Scientist: The target is a bacterial CBS domain-containing protein: MIDEIRKRLQRVPFIPFVVRTSDGHEYSIPTHDHAFITPRGNRVIVVDDEGTTNVLGLLHINTIVDQRPNGEM

The starting minibinder is: SEEMYKQAKKLVKHLSPDQMVDLLRQLLRRISVLVEAKKKGKADKEDFKEVARVLNMFIDIVRKDDKFASKEDTVDDIKAEVDALVREYFQ

Co-folded model of the target and the binder:
Amino acid sequence: MIDEIRKRLQRVPFIPFVVRTSDGHEYSIPTHDHAFITPRGNRVIVVDDEGTTNVLGLLHINTIVDQRPNGEM
Amino acid sequence: SEEMYKQAKKLVKHLSPDQMVDLLRQLLRRISVLVEAKKKGKADKEDFKEVARVLNMFIDIVRKDDKFASKEDTVDDIKAEVDALVREYFQ
């Protein structure tokens, strides 16, 4: 799971993605600067577009979903 | 490391002073939980060191950035509490 987050944060061009936790919350990652992975990869700090911060434990993250622009047909 | 510090600074750019204090308090809560876990025989020394290092790094960034000057006293209080928890953990 942590490697999937690292891969998405490093992608060029960046594709916004959502992290879902086991308690049902979703956290949007709109740019590569809106998340910080701790050195051992046990935690991810996420910041949303409004600046709300959350410290997520790696074991609580259960899915990652890429977001596509709505303008594509 | 220098790369970790640079990445942390990029994240901090998105935060208001109140939001930055909220992040520091969330990290402090994680440290407090790890101190309590040690008391219950569930110590993870390397995880504790990591969270403490990350919190101290953000404190350093905040202290050097004029955007957060209004929070100087709050940040000093958080730093004092981190230092106390670190001493407690390694006694």

All structures and binding outcomes here are predictions, with no measurements behind them.

Tell me if the binder swap V54F compromises binding.

Colleague: Yes, predicted binding is severely compromised. V54, in the binder's third helix, rests against target F36 and T38. With phenylalanine there, no reliable bound arrangement emerges, which suggests the ring is too large for the space valine fills.

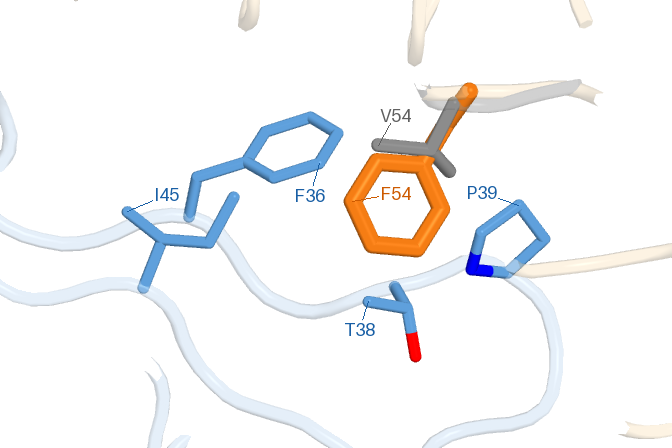
V54F beside target F36, T38, P39 and I45, with the old side chain gray, the new one orange and target residues blue. Only one of the repeated predictions is pictured each time, with dashes for its possible hydrogen bonds; the discussion ignores those that don't recur across predictions.

Scientist: What verdict would you give A8S?

Colleague: Very unfavourable; modelled binding drops sharply. A8 in the first helix touches target F36, and the serine variant has no convincing placement. A hydroxyl probably pays a price for leaving water to sit against that ring.

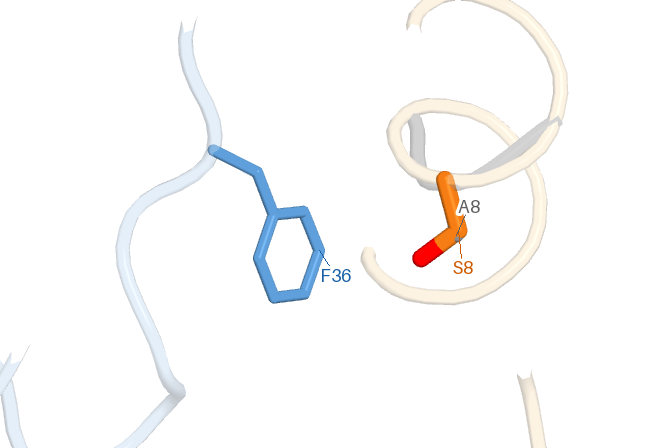
A8S beside target F36.

Scientist: Predict the consequence of Q7E, L15V and L27P together.

Colleague: Probably much weaker engagement, with no dependable complex. Binder Q7 hydrogen-bonds to the backbone of target H32 and A35, while the leucines cover target I45, V47, G51, T53 and V55. Proline could disrupt the second helix, but this round cannot single out one swap.

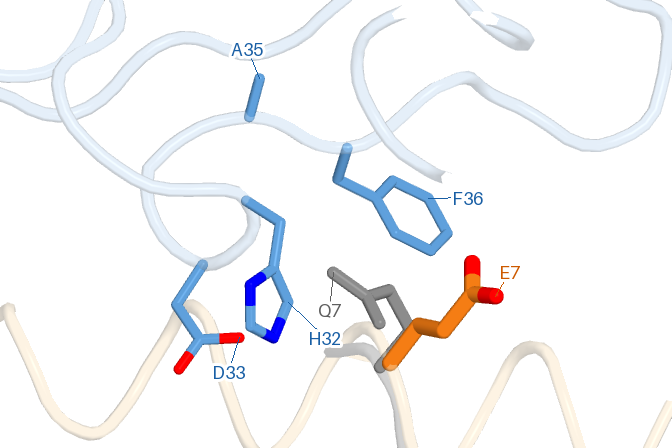
Q7E beside target H32, D33, A35 and F36.

Scientist: Does the binder's E50W variant gain or lose affinity compared with the parent sequence?

Colleague: It loses predicted affinity. In the third helix, glutamate hydrogen-bonds to target T38 and the R40 backbone. Tryptophan still touches target P39 and R40 but makes neither bond, suggesting this loop prefers a hydrogen-bond acceptor to bulk. Binder Q26 also loses its packing against target V55.

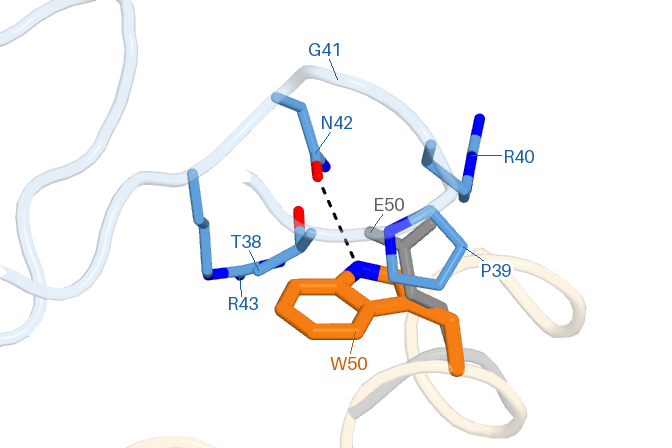
E50W beside target T38 through R43.

Scientist: Tell me if L23N compromises binding.

Colleague: Yes, it is expected to weaken greatly. L23 in the second helix lies against target strand residues I45 and T53. The asparagine variant has no well-defined docking, plausibly because a polar amide replaces that hydrophobic contact poorly.

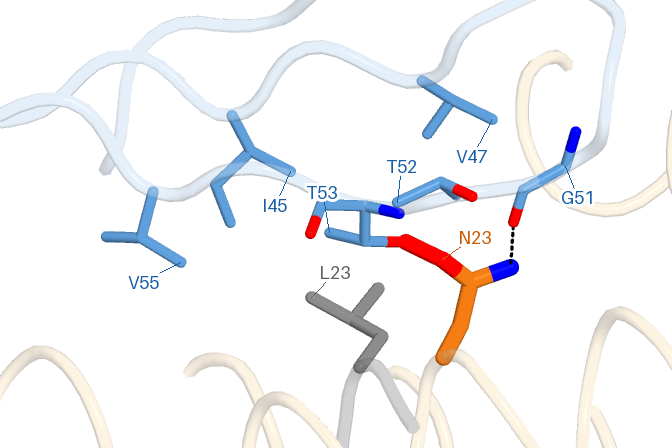
L23N with nearby target residues, including I45, T53 and V55.

Scientist: What is your verdict on K10A?

Colleague: Neutral; computed binding is about flat, so the starting design remains the parent sequence. Both lysine and alanine touch target D33 from the first helix, so the charge seems dispensable. Binder Q7 loses its bonds to the backbone of target H32 and A35 without apparent cost.

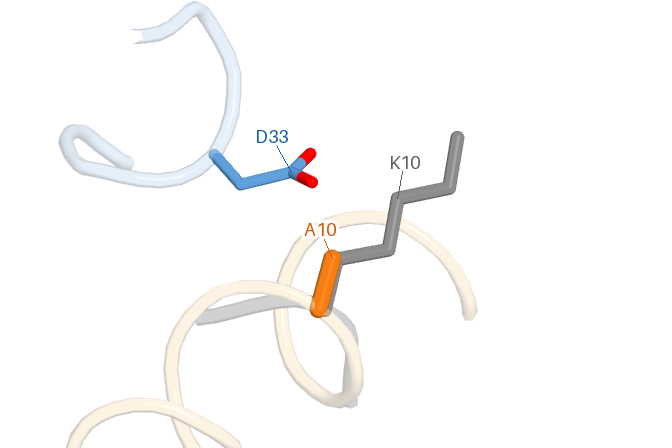
K10A beside target D33.

Scientist: Predict the consequence of R30I for target engagement.

Colleague: Probably stronger engagement, and the swap joins the parent sequence. Arginine in the second helix hydrogen-bonds to the backbone of target V55 but holds a positive charge near target R43. Isoleucine gives up the bond and nestles against both residues. Trading repulsion for packing likely explains the gain.

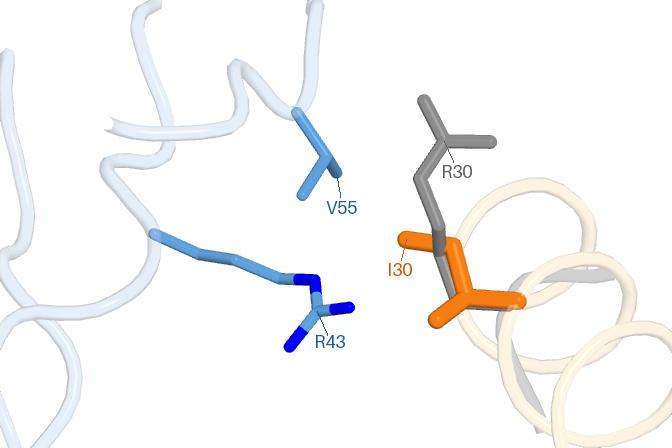
R30I beside target R43 and V55.

Scientist: Explain whether K10F gains or loses affinity against that new parent sequence.

Colleague: It loses a great deal of predicted affinity. Phenylalanine touches target D33 as lysine does. Binder Q7 loses its bonds to the target backbone, but that also happens with the harmless K10A, so the contacts don't explain this drop.

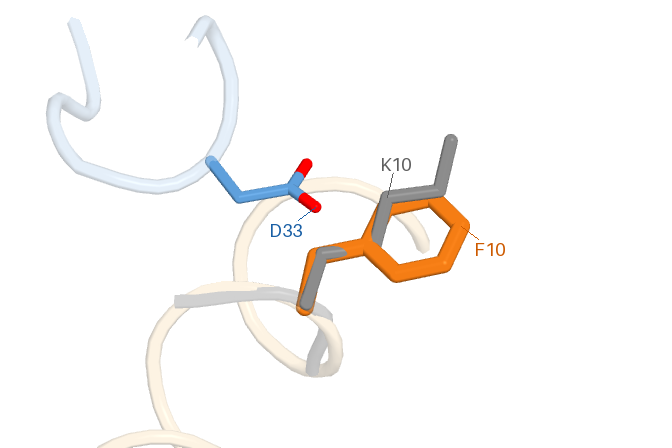
K10F beside target D33.

Scientist: Tell me if combining E46D, E50D and R53S compromises binding.

Colleague: It doesn't; predicted binding strengthens, and all three swaps in the third helix are kept. Where binder E46 only grazes target R40, D46 forms a salt bridge with it. Binder D50 retains the hydrogen bonds to target T38 and the R40 backbone, while binder position 53 has no persistent contact before or after. Binder D44 also gains a salt bridge to target R40, and binder V54 reaches target P39. Shorter acids may fit this loop better, though no swap can be credited alone.

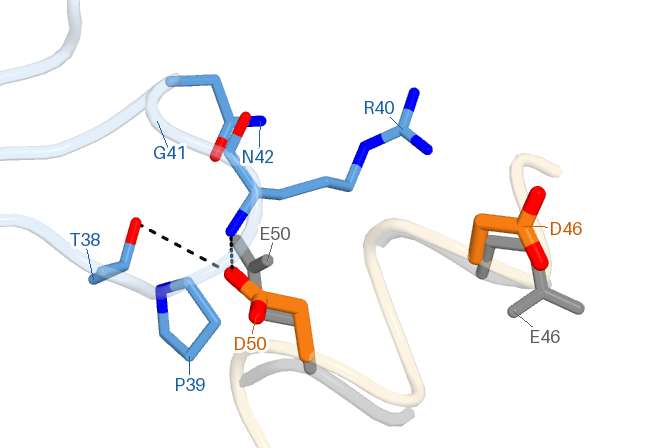
E50D and E46D beside target T38 through N42.

Scientist: What verdict would you give Q26K?

Colleague: Neutral; modelled binding hardly moves, and glutamine stays. From the second helix, it hydrogen-bonds to the target's T53 side chain and the backbone of T53 and V55. Lysine keeps only the T53 backbone bond, and binder D44 and D47 lose their links to target R40 and N42. The contacts leave it unclear why this costs so little.

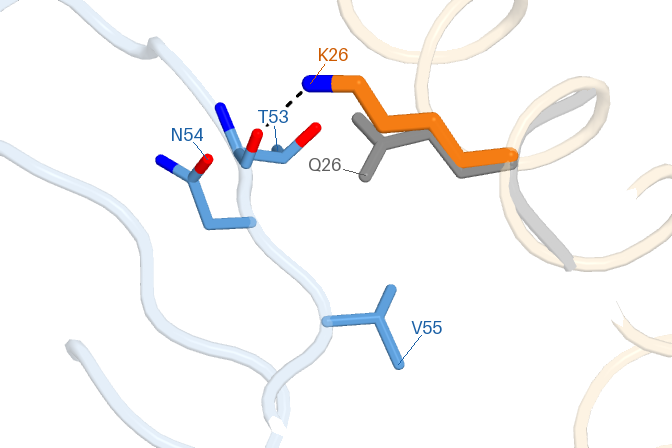
Q26K beside target T53, N54 and V55.

Scientist: Predict what M4E does to engagement.

Colleague: It probably weakens it. Either side chain reaches from the first helix to target F36 and P39, but a charged carboxylate likely suits those nonpolar rings less well than methionine. The salt bridge from binder D44 to target R40 also disappears.

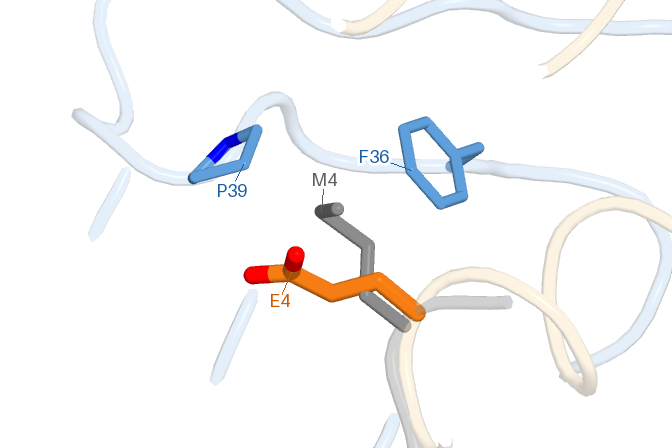
M4E beside target F36 and P39.

Scientist: Does a variant with L11Y, D50F and M57W gain or lose affinity?

Colleague: It is predicted to lose heavily, with no credible bound structure. Binder L11 sits among target A35, F36, I45 and V47, and binder M57 also meets F36. Enlarging both may crowd that patch, while D50F removes a hydrogen-bonding carboxylate. Their separate effects are unknown.

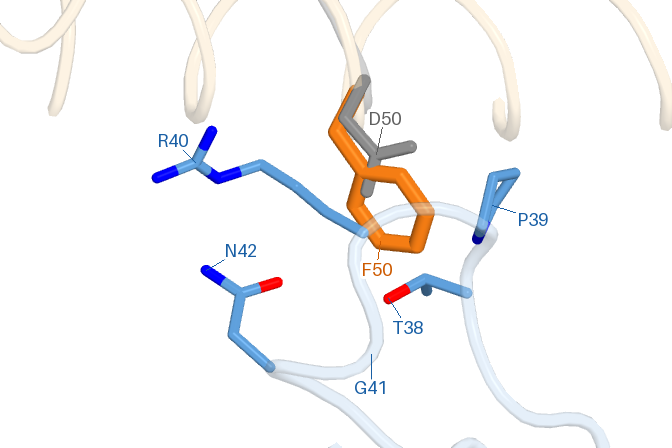
D50F, with the variant laid onto the earlier design's pose, beside target T38 through N42.

Scientist: Tell me if A8G, L11P and Q26F together compromise binding.

Colleague: Yes, computed binding falls steeply and the binder's placement becomes uncertain. Glycine and proline could destabilize the first helix where it meets target F36, and phenylalanine cannot supply glutamine's side-chain bonds to target T53 and V55. Any of these could contribute.

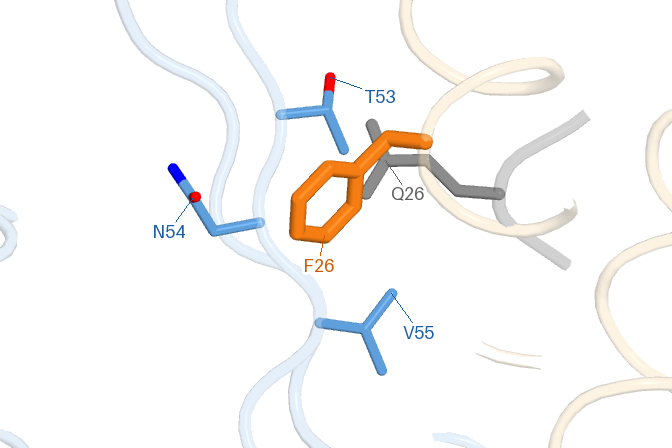
Q26F beside target T53, N54 and V55.

Scientist: What is your verdict on L15A?

Colleague: Unfavourable; predicted binding goes down. From the loop after the first helix, leucine touches target V47, G51 and T53. Alanine makes no lasting contact, presumably being too short. Hydrogen bonds from binder Q19 to the target's E50 backbone and from binder D50 to target T38 also vanish.

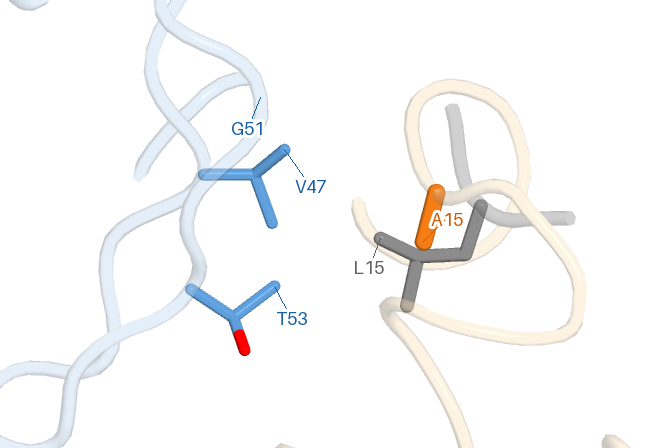
L15A beside target V47, G51 and T53.

Scientist: Predict the consequence of K10R.

Colleague: Probably no change in engagement, so lysine stays. Arginine adds a salt bridge to the existing contact with target D33, but binder L11, D44 and D47 lose contacts with target I45, R40 and N42, respectively. The changes may cancel, or charge here may matter little, as K10A suggests.

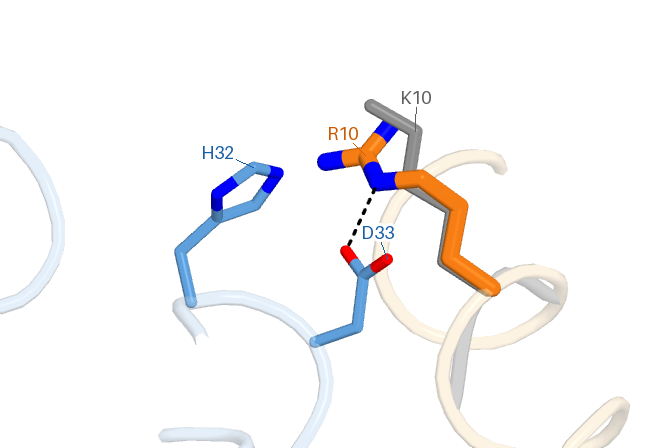
K10R beside target H32 and D33.

Scientist: Explain whether M4F gains or loses affinity compared with the parent sequence.

Colleague: Neither; expected affinity is roughly conserved, and methionine stays. Phenylalanine likewise touches target F36 and P39, consistent with a preference for nonpolar side chains. Binder D44 loses its bridge to target R40 here too, so that loss alone is unlikely to explain M4E.

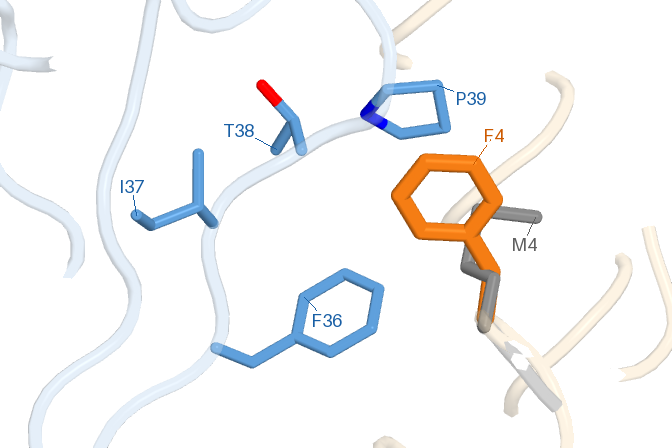
M4F beside target F36, I37, T38 and P39.

Scientist: Tell me if L15F, D50L and V51L together compromise binding.

Colleague: Yes, modelled binding is far weaker, with no trustworthy docking. Leucine cannot reproduce binder D50's side-chain hydrogen bonds to the target loop. Extra bulk may also fit poorly where binder L15 meets target V47, G51 and T53, or where binder V51 meets target R43. This round doesn't separate those possibilities.

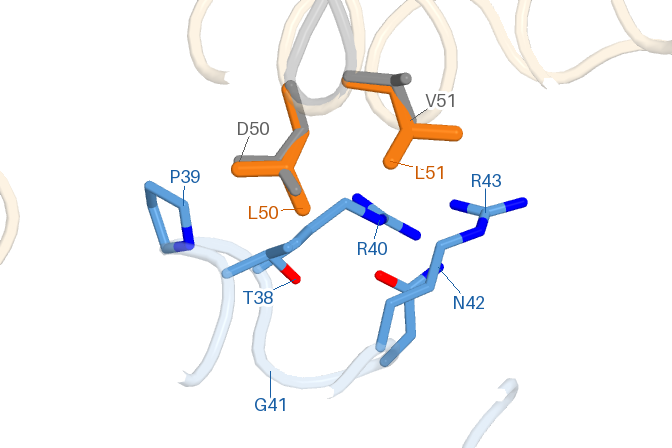
D50L and V51L, with the variant laid onto the earlier design's pose, beside target T38 through R43.

Scientist: What verdict would you give K49L?

Colleague: Favourable; predicted binding goes up, and the swap is kept. Lysine in the third helix has no regular target contact, whereas leucine lies against target R40. It may help by covering the arginine's hydrocarbon stem while removing a nearby positive charge. Binder D46 gains a hydrogen bond to target N42, and binder D47 trades its own for packing there. Binder D50 shifts its packing from target P39 to T38, and binder D44 loses its bridge to target R40.

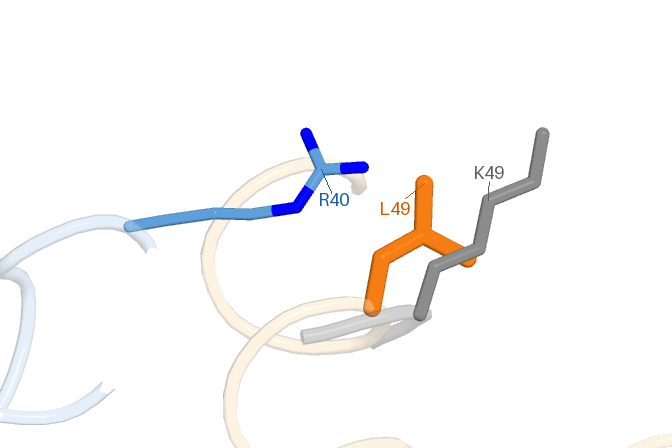
K49L beside target R40.

Scientist: Which design comes out best overall?

Colleague: The one carrying R30I, E46D, K49L, E50D and R53S. It has a confidently modelled interface and is predicted to bind far better than the start: SEEMYKQAKKLVKHLSPDQMVDLLRQLLRIISVLVEAKKKGKADKDDFLDVASVLNMFIDIVRKDDKFASKEDTVDDIKAEVDALVREYFQ

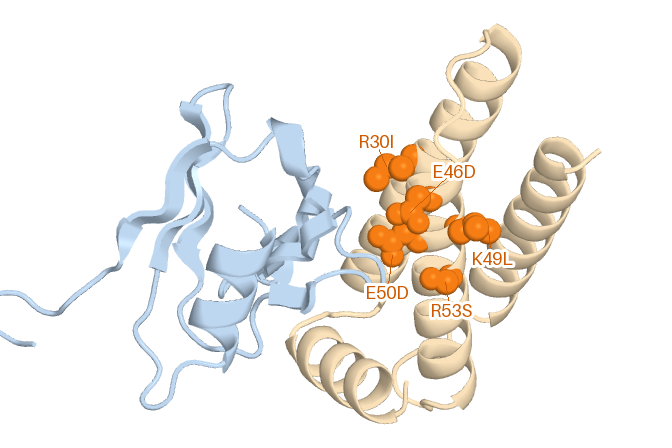
The whole final complex, with the target pale blue, the binder pale orange and side chains that differ from the start as orange spheres.

Scientist: What does this target want from a binder?

Colleague: The predictions favor closely fitted nonpolar side chains over the target strands bearing F36, I45, V47, T53 and V55. Binder A8, L11, L15, L23, L27, M57 and F58 cover that surface, with M4 and V54 beside target P39. Single swaps support alanine at binder position 8, leucine at 15 and 23, valine at 54, and methionine or phenylalanine at 4. Binder Q7, Q19 and Q26 add hydrogen bonds to the target backbone, though not all appear essential.

Around the target's positively charged stretch from T38 to R43, they favor acids and hydrophobic side chains. Binder D46 and D47 pair with target R40 and R43, binder D50 hydrogen-bonds into the loop, and binder I30 and L49 replace positive charges with packing against those arginines.

They argue against polar replacements on the hydrophobic face and large aromatic rings at binder positions 10, 50 and 54. Helix-breaking residues also look risky, although they appear only in combined swaps. An extra salt bridge does not by itself guarantee stronger predicted binding.